# A nanobody against an HTH luxR-type domain

The target was an HTH luxR-type domain-containing protein from Alphaproteobacteria.

Target sequence: MYRFDNEAVQLTARELDVLRFVAMGRSAKETAIELNIAPCTVERHVENVRLKTRTRNRAHMIAHVIREGLLQLQQ

Starting nanobody, numbered sequentially along the chain: QWQLVESGGGLVQAGGSLRLSCTASGFTVGDNIMGWYRQTAGNEREWVAFIIPGGLTIYADSVKGRFTISRDNAKNTVYLQMNSLKPEDTAVYYCAADNLLLNIQSWGQGTPVTVSS

Backbone model:
């Protein structure tokens, strides 16, 4: 369970995989190649995470995920 | 071996400025999430600023508008420019490198900053 703007958030394993690449500066196309999925699937995962975390855009989402430790502190 | 060496800490009067430096060896700063954290006595280490490989910079609300993170890839160095310093900014400041794909995290030794009123 993760805290994000005072809300518990549960991300899927695939969503976490996508976020790791995106937070490391990879594009949707680059991420898709690394994960052997379609770029539109990567974009869908990013949008699902944005909606689950209630963030306004990709930069806001990345900031919150790093700050809240969702990518680094898997507990 | 990933190593980070901080410098630039010291004593400064409130309203003053300091620039912290963090020089990396064993990896390139441009390929990693680079960040600054700080810790006061009796408290957990808190996040201050990040710069990610794509160049996006992210700041804690308490420092936004006063602190600037930057990097110089040619010198393999990350900076934290701290302006309009307040006594509340007194802490030990740590540089950190994080690679979420390799699962490697490295920390510097810390550089103390004291802001006197």
């Amino acid at each position: 369970m993760y805290r994000f703007d005072n809300e518990a958030v549960q991300l899927t394993a695939r969503e976490l995989d996508v976020l790791r690449f995106v937070a490391m500066g990879r594009s949707a196309k680059e991420t898709a190649i690394e994960l052997n999925i379609a770029p539109c699937t990567v974009e869908r995962h990013v949008e699902n995470v944005r909606l689950k975390t209630r963030t306004r855009n990709r930069a806001h989402m990345i900031a919150h995920v790093i700050r809240e430790g969702l990518l680094q502190l898997q507990q | 071996q990933w190593q980070l060496v901080e410098s630039g800490g010291g004593l400064v009067q409130a309203g003053g400025s300091l620039r912290l430096s963090c020089t990396a060896s064993g990896f390139t700063v441009g390929d990693n999430i680079m960040g600054w954290y700080r810790q006061t006595a009796g408290n957990e280490r808190e996040w201050v600023a990040f710069i990610i490989p794509g160049g996006l910079t992210i700041y804690a609300d308490s420092v936004k508008g006063r602190f600037t993170i930057s990097r110089d890839n040619a010198k393999n160095t990350v900076y934290l420019q701290m302006n309009s310093l307040k006594p509340e900014d007194t802490a030990v400041y740590y540089c950190a490198a994080d690679n979420l794909l390799l699962n490697i995290q490295s920390w510097g030794q810390g550089t103390p900053v004291t802001v006197s009123s």

All structures and binding outcomes described here were computed, and none was measured.

## The CDR loops around target M24 and L73

The first trial made the swap L100Y in the binder's CDR3, where leucine lay against target R20, M24 and L71. Predicted affinity fell sharply. The variant could not be placed reliably on the target, so its contacts were unknown, but a rigid aromatic ring may have fitted poorly where a smaller, branched side chain had sat.

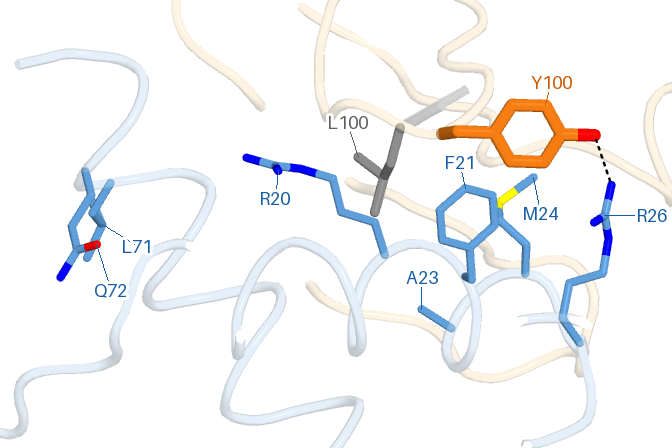
L100Y near target R20, M24 and L71, with the old side chain in gray, the new one in orange and target residues in blue. Throughout, dashed lines are the polar contacts of just the one model drawn; the text follows the consensus of the predictions, so the two can differ.

The second trial returned to the starting design and combined D31E in CDR1 with I52L in CDR2. Binder D31 had only grazed target M24, and I52 had just reached target A23 and I66. Predicted affinity rose greatly, and both swaps were carried forward in the best design so far. E31 remained marginal, whereas L52 settled against A23 and I66. Binder I33 and F50 also gained contact with target L73, and binder I58 with target I66. Leucine branches farther from the backbone than isoleucine, which may have let this nonpolar surface fit more closely, although neither swap was tested alone.

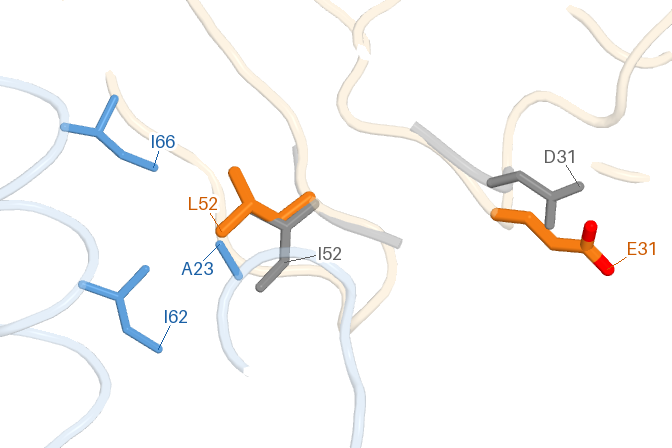
I52L and D31E, shown with target A23, I62 and I66.

Next came D98S, at a CDR3 aspartate that rested on target L73. A large fall in predicted affinity followed, and no dependable binding pose emerged. Serine is shorter and uncharged, so it may have failed to reach the target or to hold the loop's shape as aspartate did.

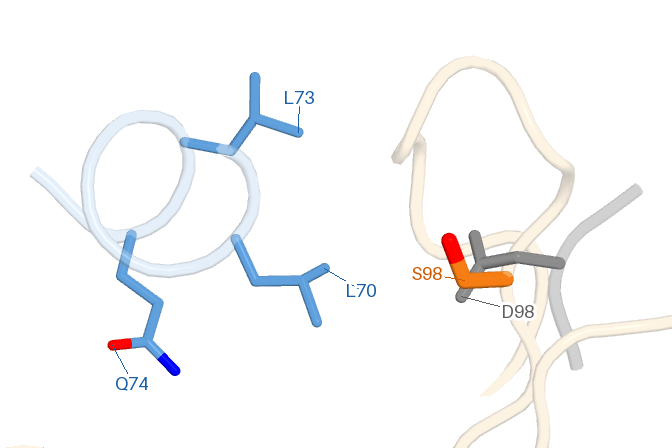
D98S beside target L70, L73 and Q74.

The fourth trial paired I33Y in CDR1 with L101D in CDR3. Binder I33 had touched target M24 and L73, while L101 lay among target R20, F21, M24 and R26. Predicted affinity fell steeply, and the binder's position became uncertain. Aspartate might seem a natural partner for the arginines, but burying its charge against phenylalanine and methionine would be costly. The tyrosine could also have crowded its site, and the two effects could not be separated.

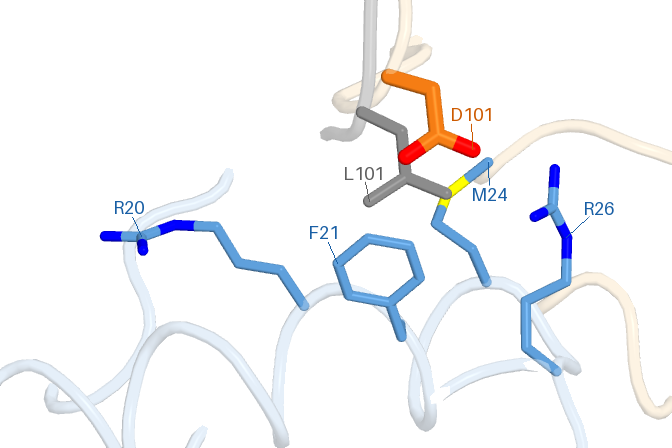
L101D among target R20, F21, M24 and R26, with the variant overlaid on the earlier design's pose.

In the fifth trial, N32I changed a CDR1 residue that brushed target M24, and L100Q changed the leucine that met target R20, M24, L71 and now L73. Together they produced a large fall in predicted affinity, with no convincing arrangement of the complex. A polar amide was plausibly a poor substitute among methionine and leucine side chains, though N32I may have contributed as well.

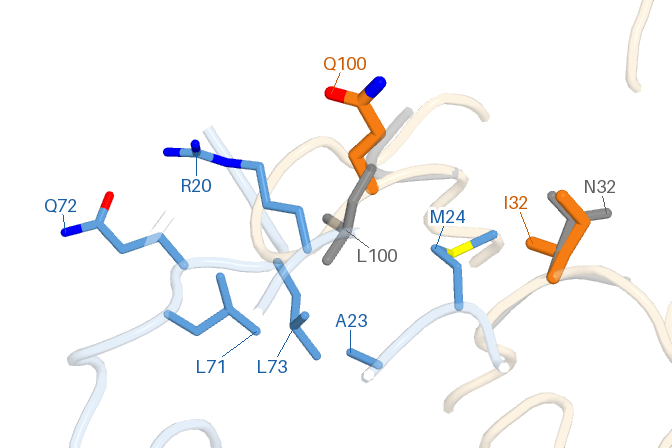
L100Q and N32I near target R20, M24, L71 and L73, superimposed on the earlier design's pose.

## CDR1 and CDR2 at target M24, and CDR3 at the target's tail

The sixth trial tested P53F in CDR2, where proline sat against target M24. Predicted affinity fell markedly. Phenylalanine kept that contact and reached target G25, but binder L52 lost its packing against target A23. The larger ring, or the loss of proline's backbone constraint, may have shifted the loop at its neighbour's expense.

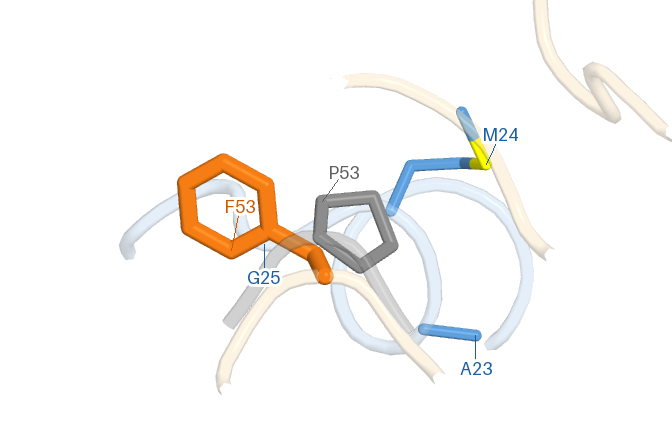
P53F next to target A23, M24 and G25.

The swap I33V removed a single carbon from the CDR1 side chain that spanned target M24 and L73. Predicted affinity fell. Valine still met L73 but no longer packed against M24, suggesting that it was too short to bridge the target's helix and its C-terminal tail.

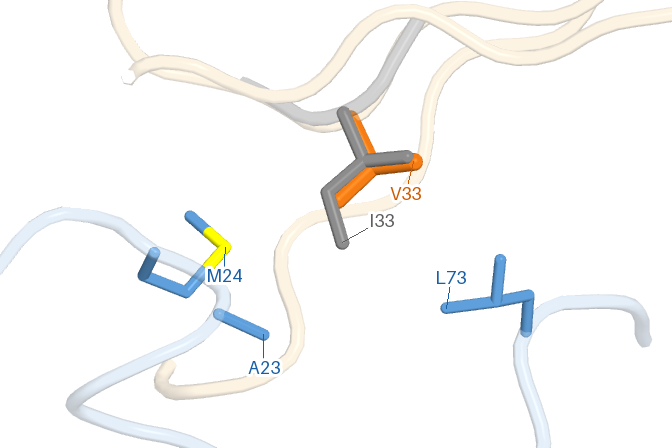
I33V with target A23, M24 and L73.

The eighth trial combined P53W, at the proline on target M24, with Q105S in CDR3. Binder Q105 had lain against target Q74 and formed a hydrogen bond to the backbone of target L73. The result was a fall in predicted affinity. Like phenylalanine, tryptophan touched target M24 and G25 while binder L52 came away from target A23. Serine kept the Q74 contact but lost the hydrogen bond. Elsewhere, binder A96 gained packing against target Q74, and binder A97 and D98 gained hydrogen bonds to it. These may have offset part of the cost, but the share of each swap was unresolved.

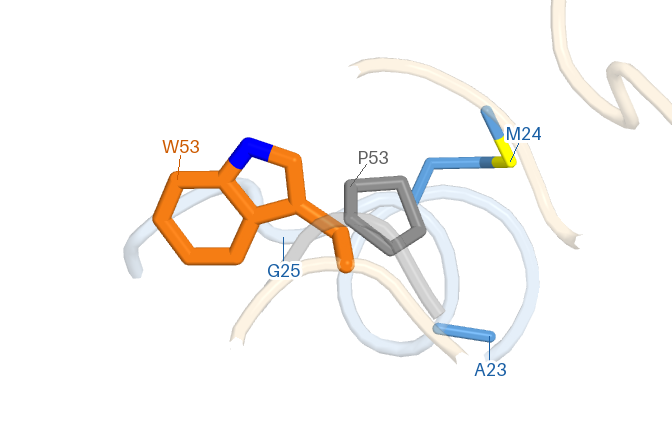
P53W beside target A23, M24 and G25.

The ninth trial made I33A and Q105T, changing the binder's bridge between target M24 and L73 along with the glutamine that engaged target L73 and Q74. Predicted affinity fell a long way. Alanine scarcely reached either of its partners, and threonine touched Q74 without bonding to the L73 backbone. Lost nonpolar contact at position 33 was a likely cause, given the valine result, although the missing hydrogen bond could have added to it.

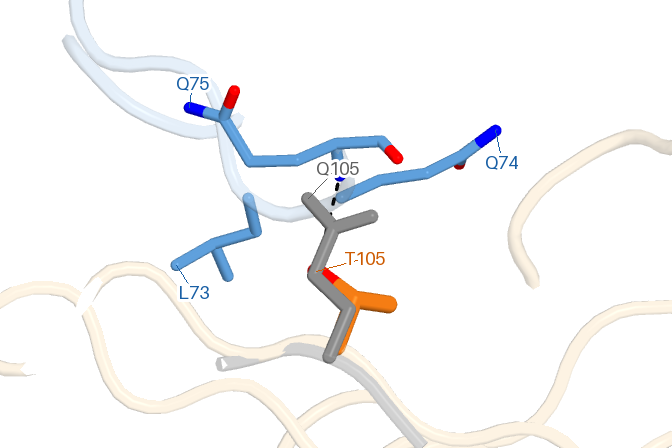
Q105T alongside target L73, Q74 and Q75.

## The outer side of CDR3

The tenth trial introduced I104K at a CDR3 position that had no persistent contact with the target. Predicted affinity rose, and the swap joined D31E and I52L in the best design so far. Lysine made no lasting contact either, so direct contacts did not explain the gain. A charged side chain may simply have suited a position outside the interface, or influenced how the loop lay.

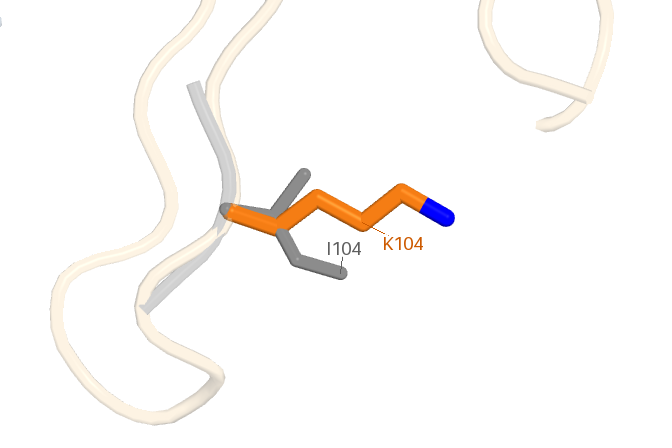
I104K, with no target residue near enough to be drawn.

## The surface facing target M24, I66 and Q74

On this new background, I33W replaced the CDR1 isoleucine lying between target M24 and L73. Predicted affinity fell sharply. Tryptophan kept L73 but exchanged M24 for target I66. In the binder's framework, Y37 moved from target Q74 to L73, and W107 lost its packing against Q74. The bulky ring probably disturbed the seating of the target's tail. Since a smaller residue had also fared worse, the site appeared to select for shape as well as hydrophobicity.

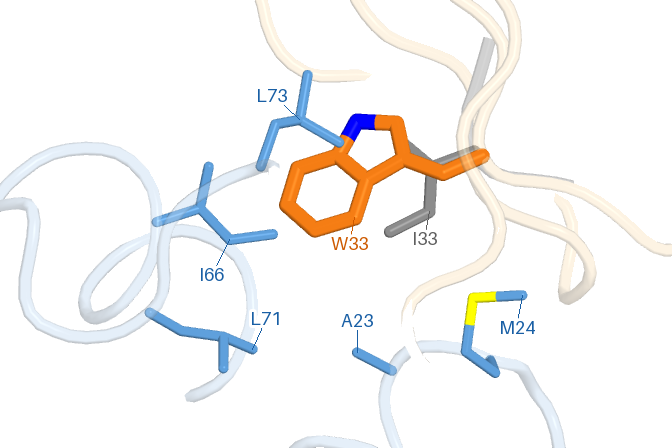
I33W among target M24, I66, L71 and L73.

The twelfth trial made A97Y in CDR3, where alanine formed a hydrogen bond to target Q74 through its backbone. There was a large fall in predicted affinity. Tyrosine held no stable contact with the target, and binder Y37 also lost its packing against Q74. Although the original bond did not involve the side chain, a small residue may have been needed to let the two chains approach.

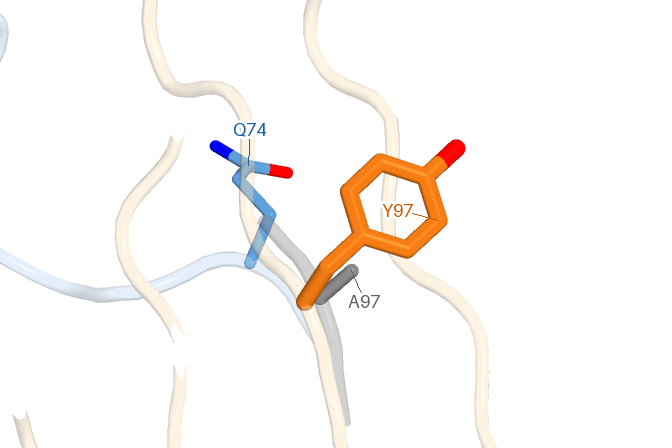
A97Y near target Q74.

The thirteenth trial coupled L52D in CDR2 with A96G in CDR3. In the best design so far, L52 rested on target I66, while A96 only skimmed target Q74. Predicted affinity fell heavily, and the complex had no well-defined pose. A carboxylate beside isoleucine would give up water without gaining a polar partner, and glycine could have loosened the base of CDR3. Either or both may have been responsible.

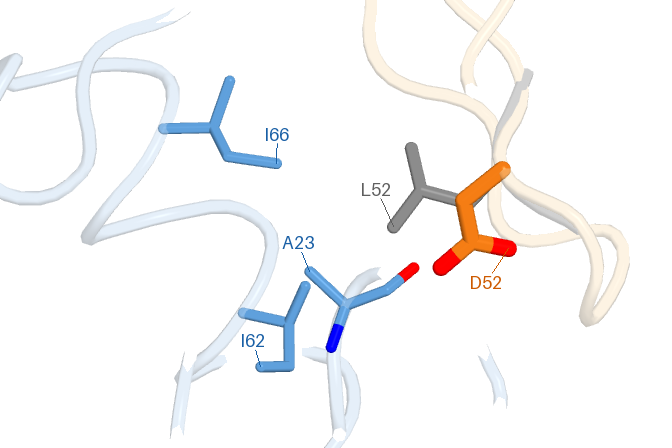
L52D near target A23, I62 and I66, with the variant placed on the earlier design's pose.

D98W was tested next. The binder's aspartate now lay against both target L73 and Q74 and was hydrogen-bonded to the Q74 backbone. With this swap, predicted affinity fell steeply. Tryptophan retained only L73, and binder Y37 and W107 both lost their packing against Q74. Taken with the serine result, this suggested that aspartate offered a combination of reach and polarity that helped secure the target's tail.

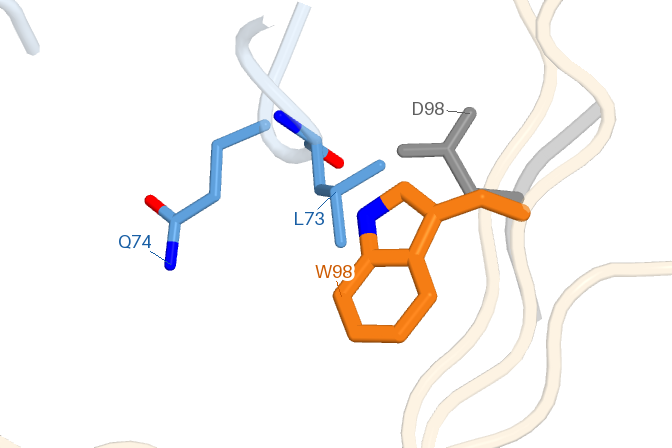
D98W beside target L73 and Q74.

The fifteenth trial made N32R in CDR1, where asparagine had only a glancing contact with target M24. Predicted affinity fell far below that of the best design so far. No reliable pose was found, and so light an original contact did not explain the loss. Asparagine may have supported the loop's conformation, which would also fit the earlier trial containing N32I.

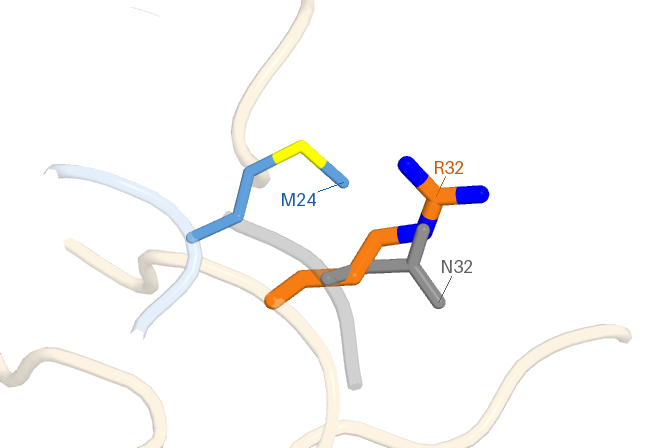
N32R near target M24.

## CDR3 between the target's helix and tail

The swap L100M put a flexible, nonpolar side chain in place of the leucine that touched target R20, M24, L71 and L73. Predicted affinity fell. Methionine reached all the same residues, so no lost partner accounted for the change. Its smaller penalty compared with tyrosine suggested that a slender hydrophobic chain was partly tolerated, while leucine's branched shape fitted better.

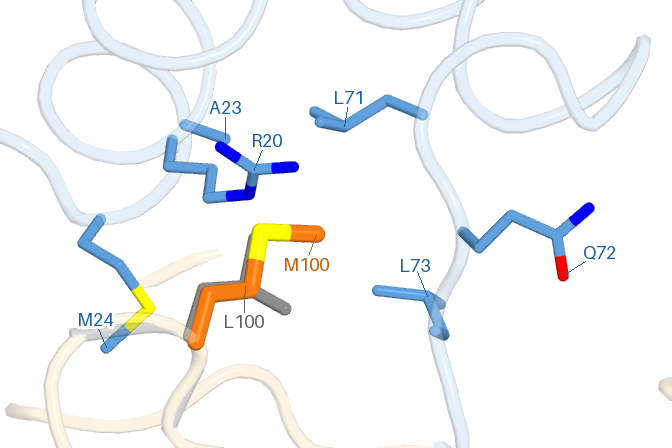
L100M among target R20, M24, L71 and L73.

The seventeenth trial tested Q105R, at the binder glutamine that leaned on target Q74. A fall in predicted affinity resulted. Arginine preserved that contact, but binder Y37 and W107 no longer packed against Q74. The longer, charged side chain may have drawn the target's tail away from the framework.

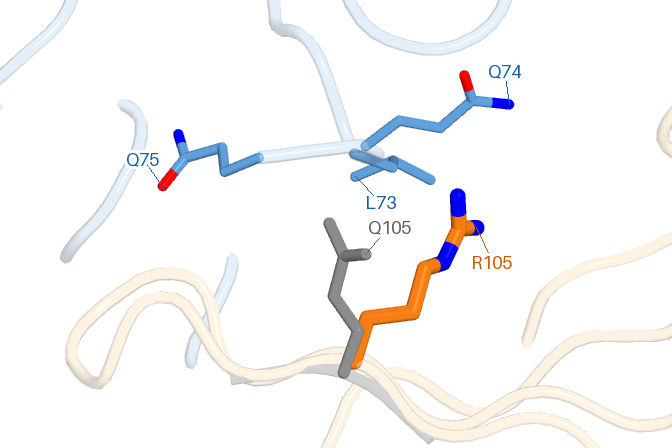
Q105R alongside target L73, Q74 and Q75.

In the eighteenth trial, L101S altered the CDR3 leucine nestled among target R20, F21, M24 and R26. Predicted affinity fell greatly, and the binder could not be positioned with confidence. Serine was probably too small and polar to cover F21, M24 and the hydrocarbon stems of the arginines. A need for nonpolar bulk here would also fit the trial containing L101D.

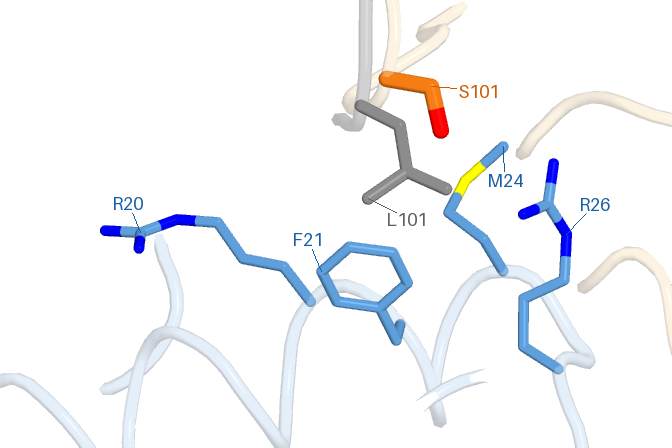
L101S with target R20, F21, M24 and R26, overlaid on the earlier design's pose.

The nineteenth trial made A97K, at the binder alanine whose backbone bonded to target Q74. The fall in predicted affinity was large, and no trustworthy pose remained. Lysine and tyrosine differ in chemistry but are both much bigger than alanine, so limited room was the simplest explanation for the two results.

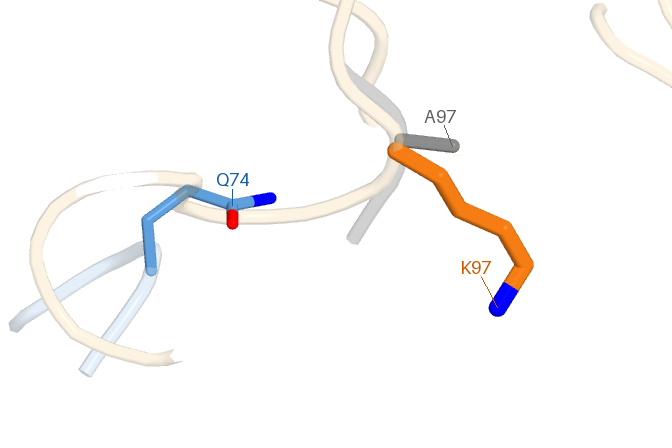
A97K near target Q74, superimposed on the earlier design's pose.

## The whole interface

The best design overall carried D31E, I52L and I104K. Its predicted affinity was far above that of the starting nanobody, and its interface was modelled with confidence.

Final sequence: QWQLVESGGGLVQAGGSLRLSCTASGFTVGENIMGWYRQTAGNEREWVAFILPGGLTIYADSVKGRFTISRDNAKNTVYLQMNSLKPEDTAVYYCAADNLLLNKQSWGQGTPVTVSS

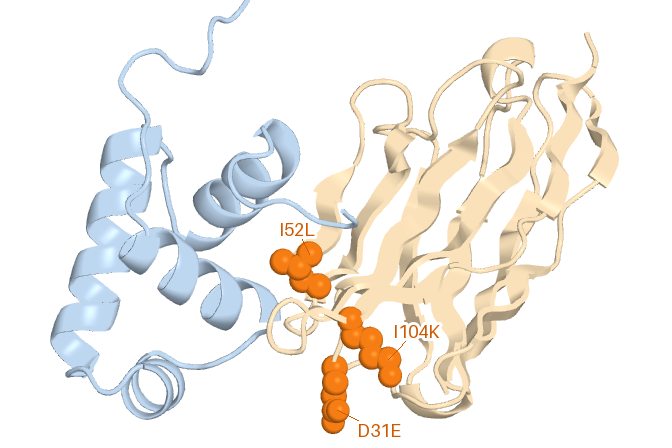
The final complex, with the target in pale blue, the binder in pale orange and the side chains that differ from the start as orange spheres.

The predictions favored closely fitted, medium-sized nonpolar side chains around target M24. These were leucines at binder positions 100 and 101, an isoleucine at 33 that also reached target L73, and a compact proline at 53. Beside target I66 they favored leucine at 52, though it arrived together with E31. Binder F50, L56 and I58 extended this nonpolar surface, while binder W47, Y59 and D61 met target R67 through packing, a backbone hydrogen bond and a salt bridge, respectively. These supporting positions were never varied.

At the target's tail, the predictions favored a small alanine at binder position 97, a hydrogen-bonding aspartate at 98 and glutamine at 105, with framework Y37 and W107 resting against target Q74. Away from the main contacts, they preferred asparagine at 32 and lysine at 104. The changes to avoid, by the same predictions, were aromatic rings at 33, 53, 97, 98 or 100, shorter side chains at 33 or 98, long basic ones at 32, 97 or 105, and polar or charged replacements for the leucines at 52, 100 and 101.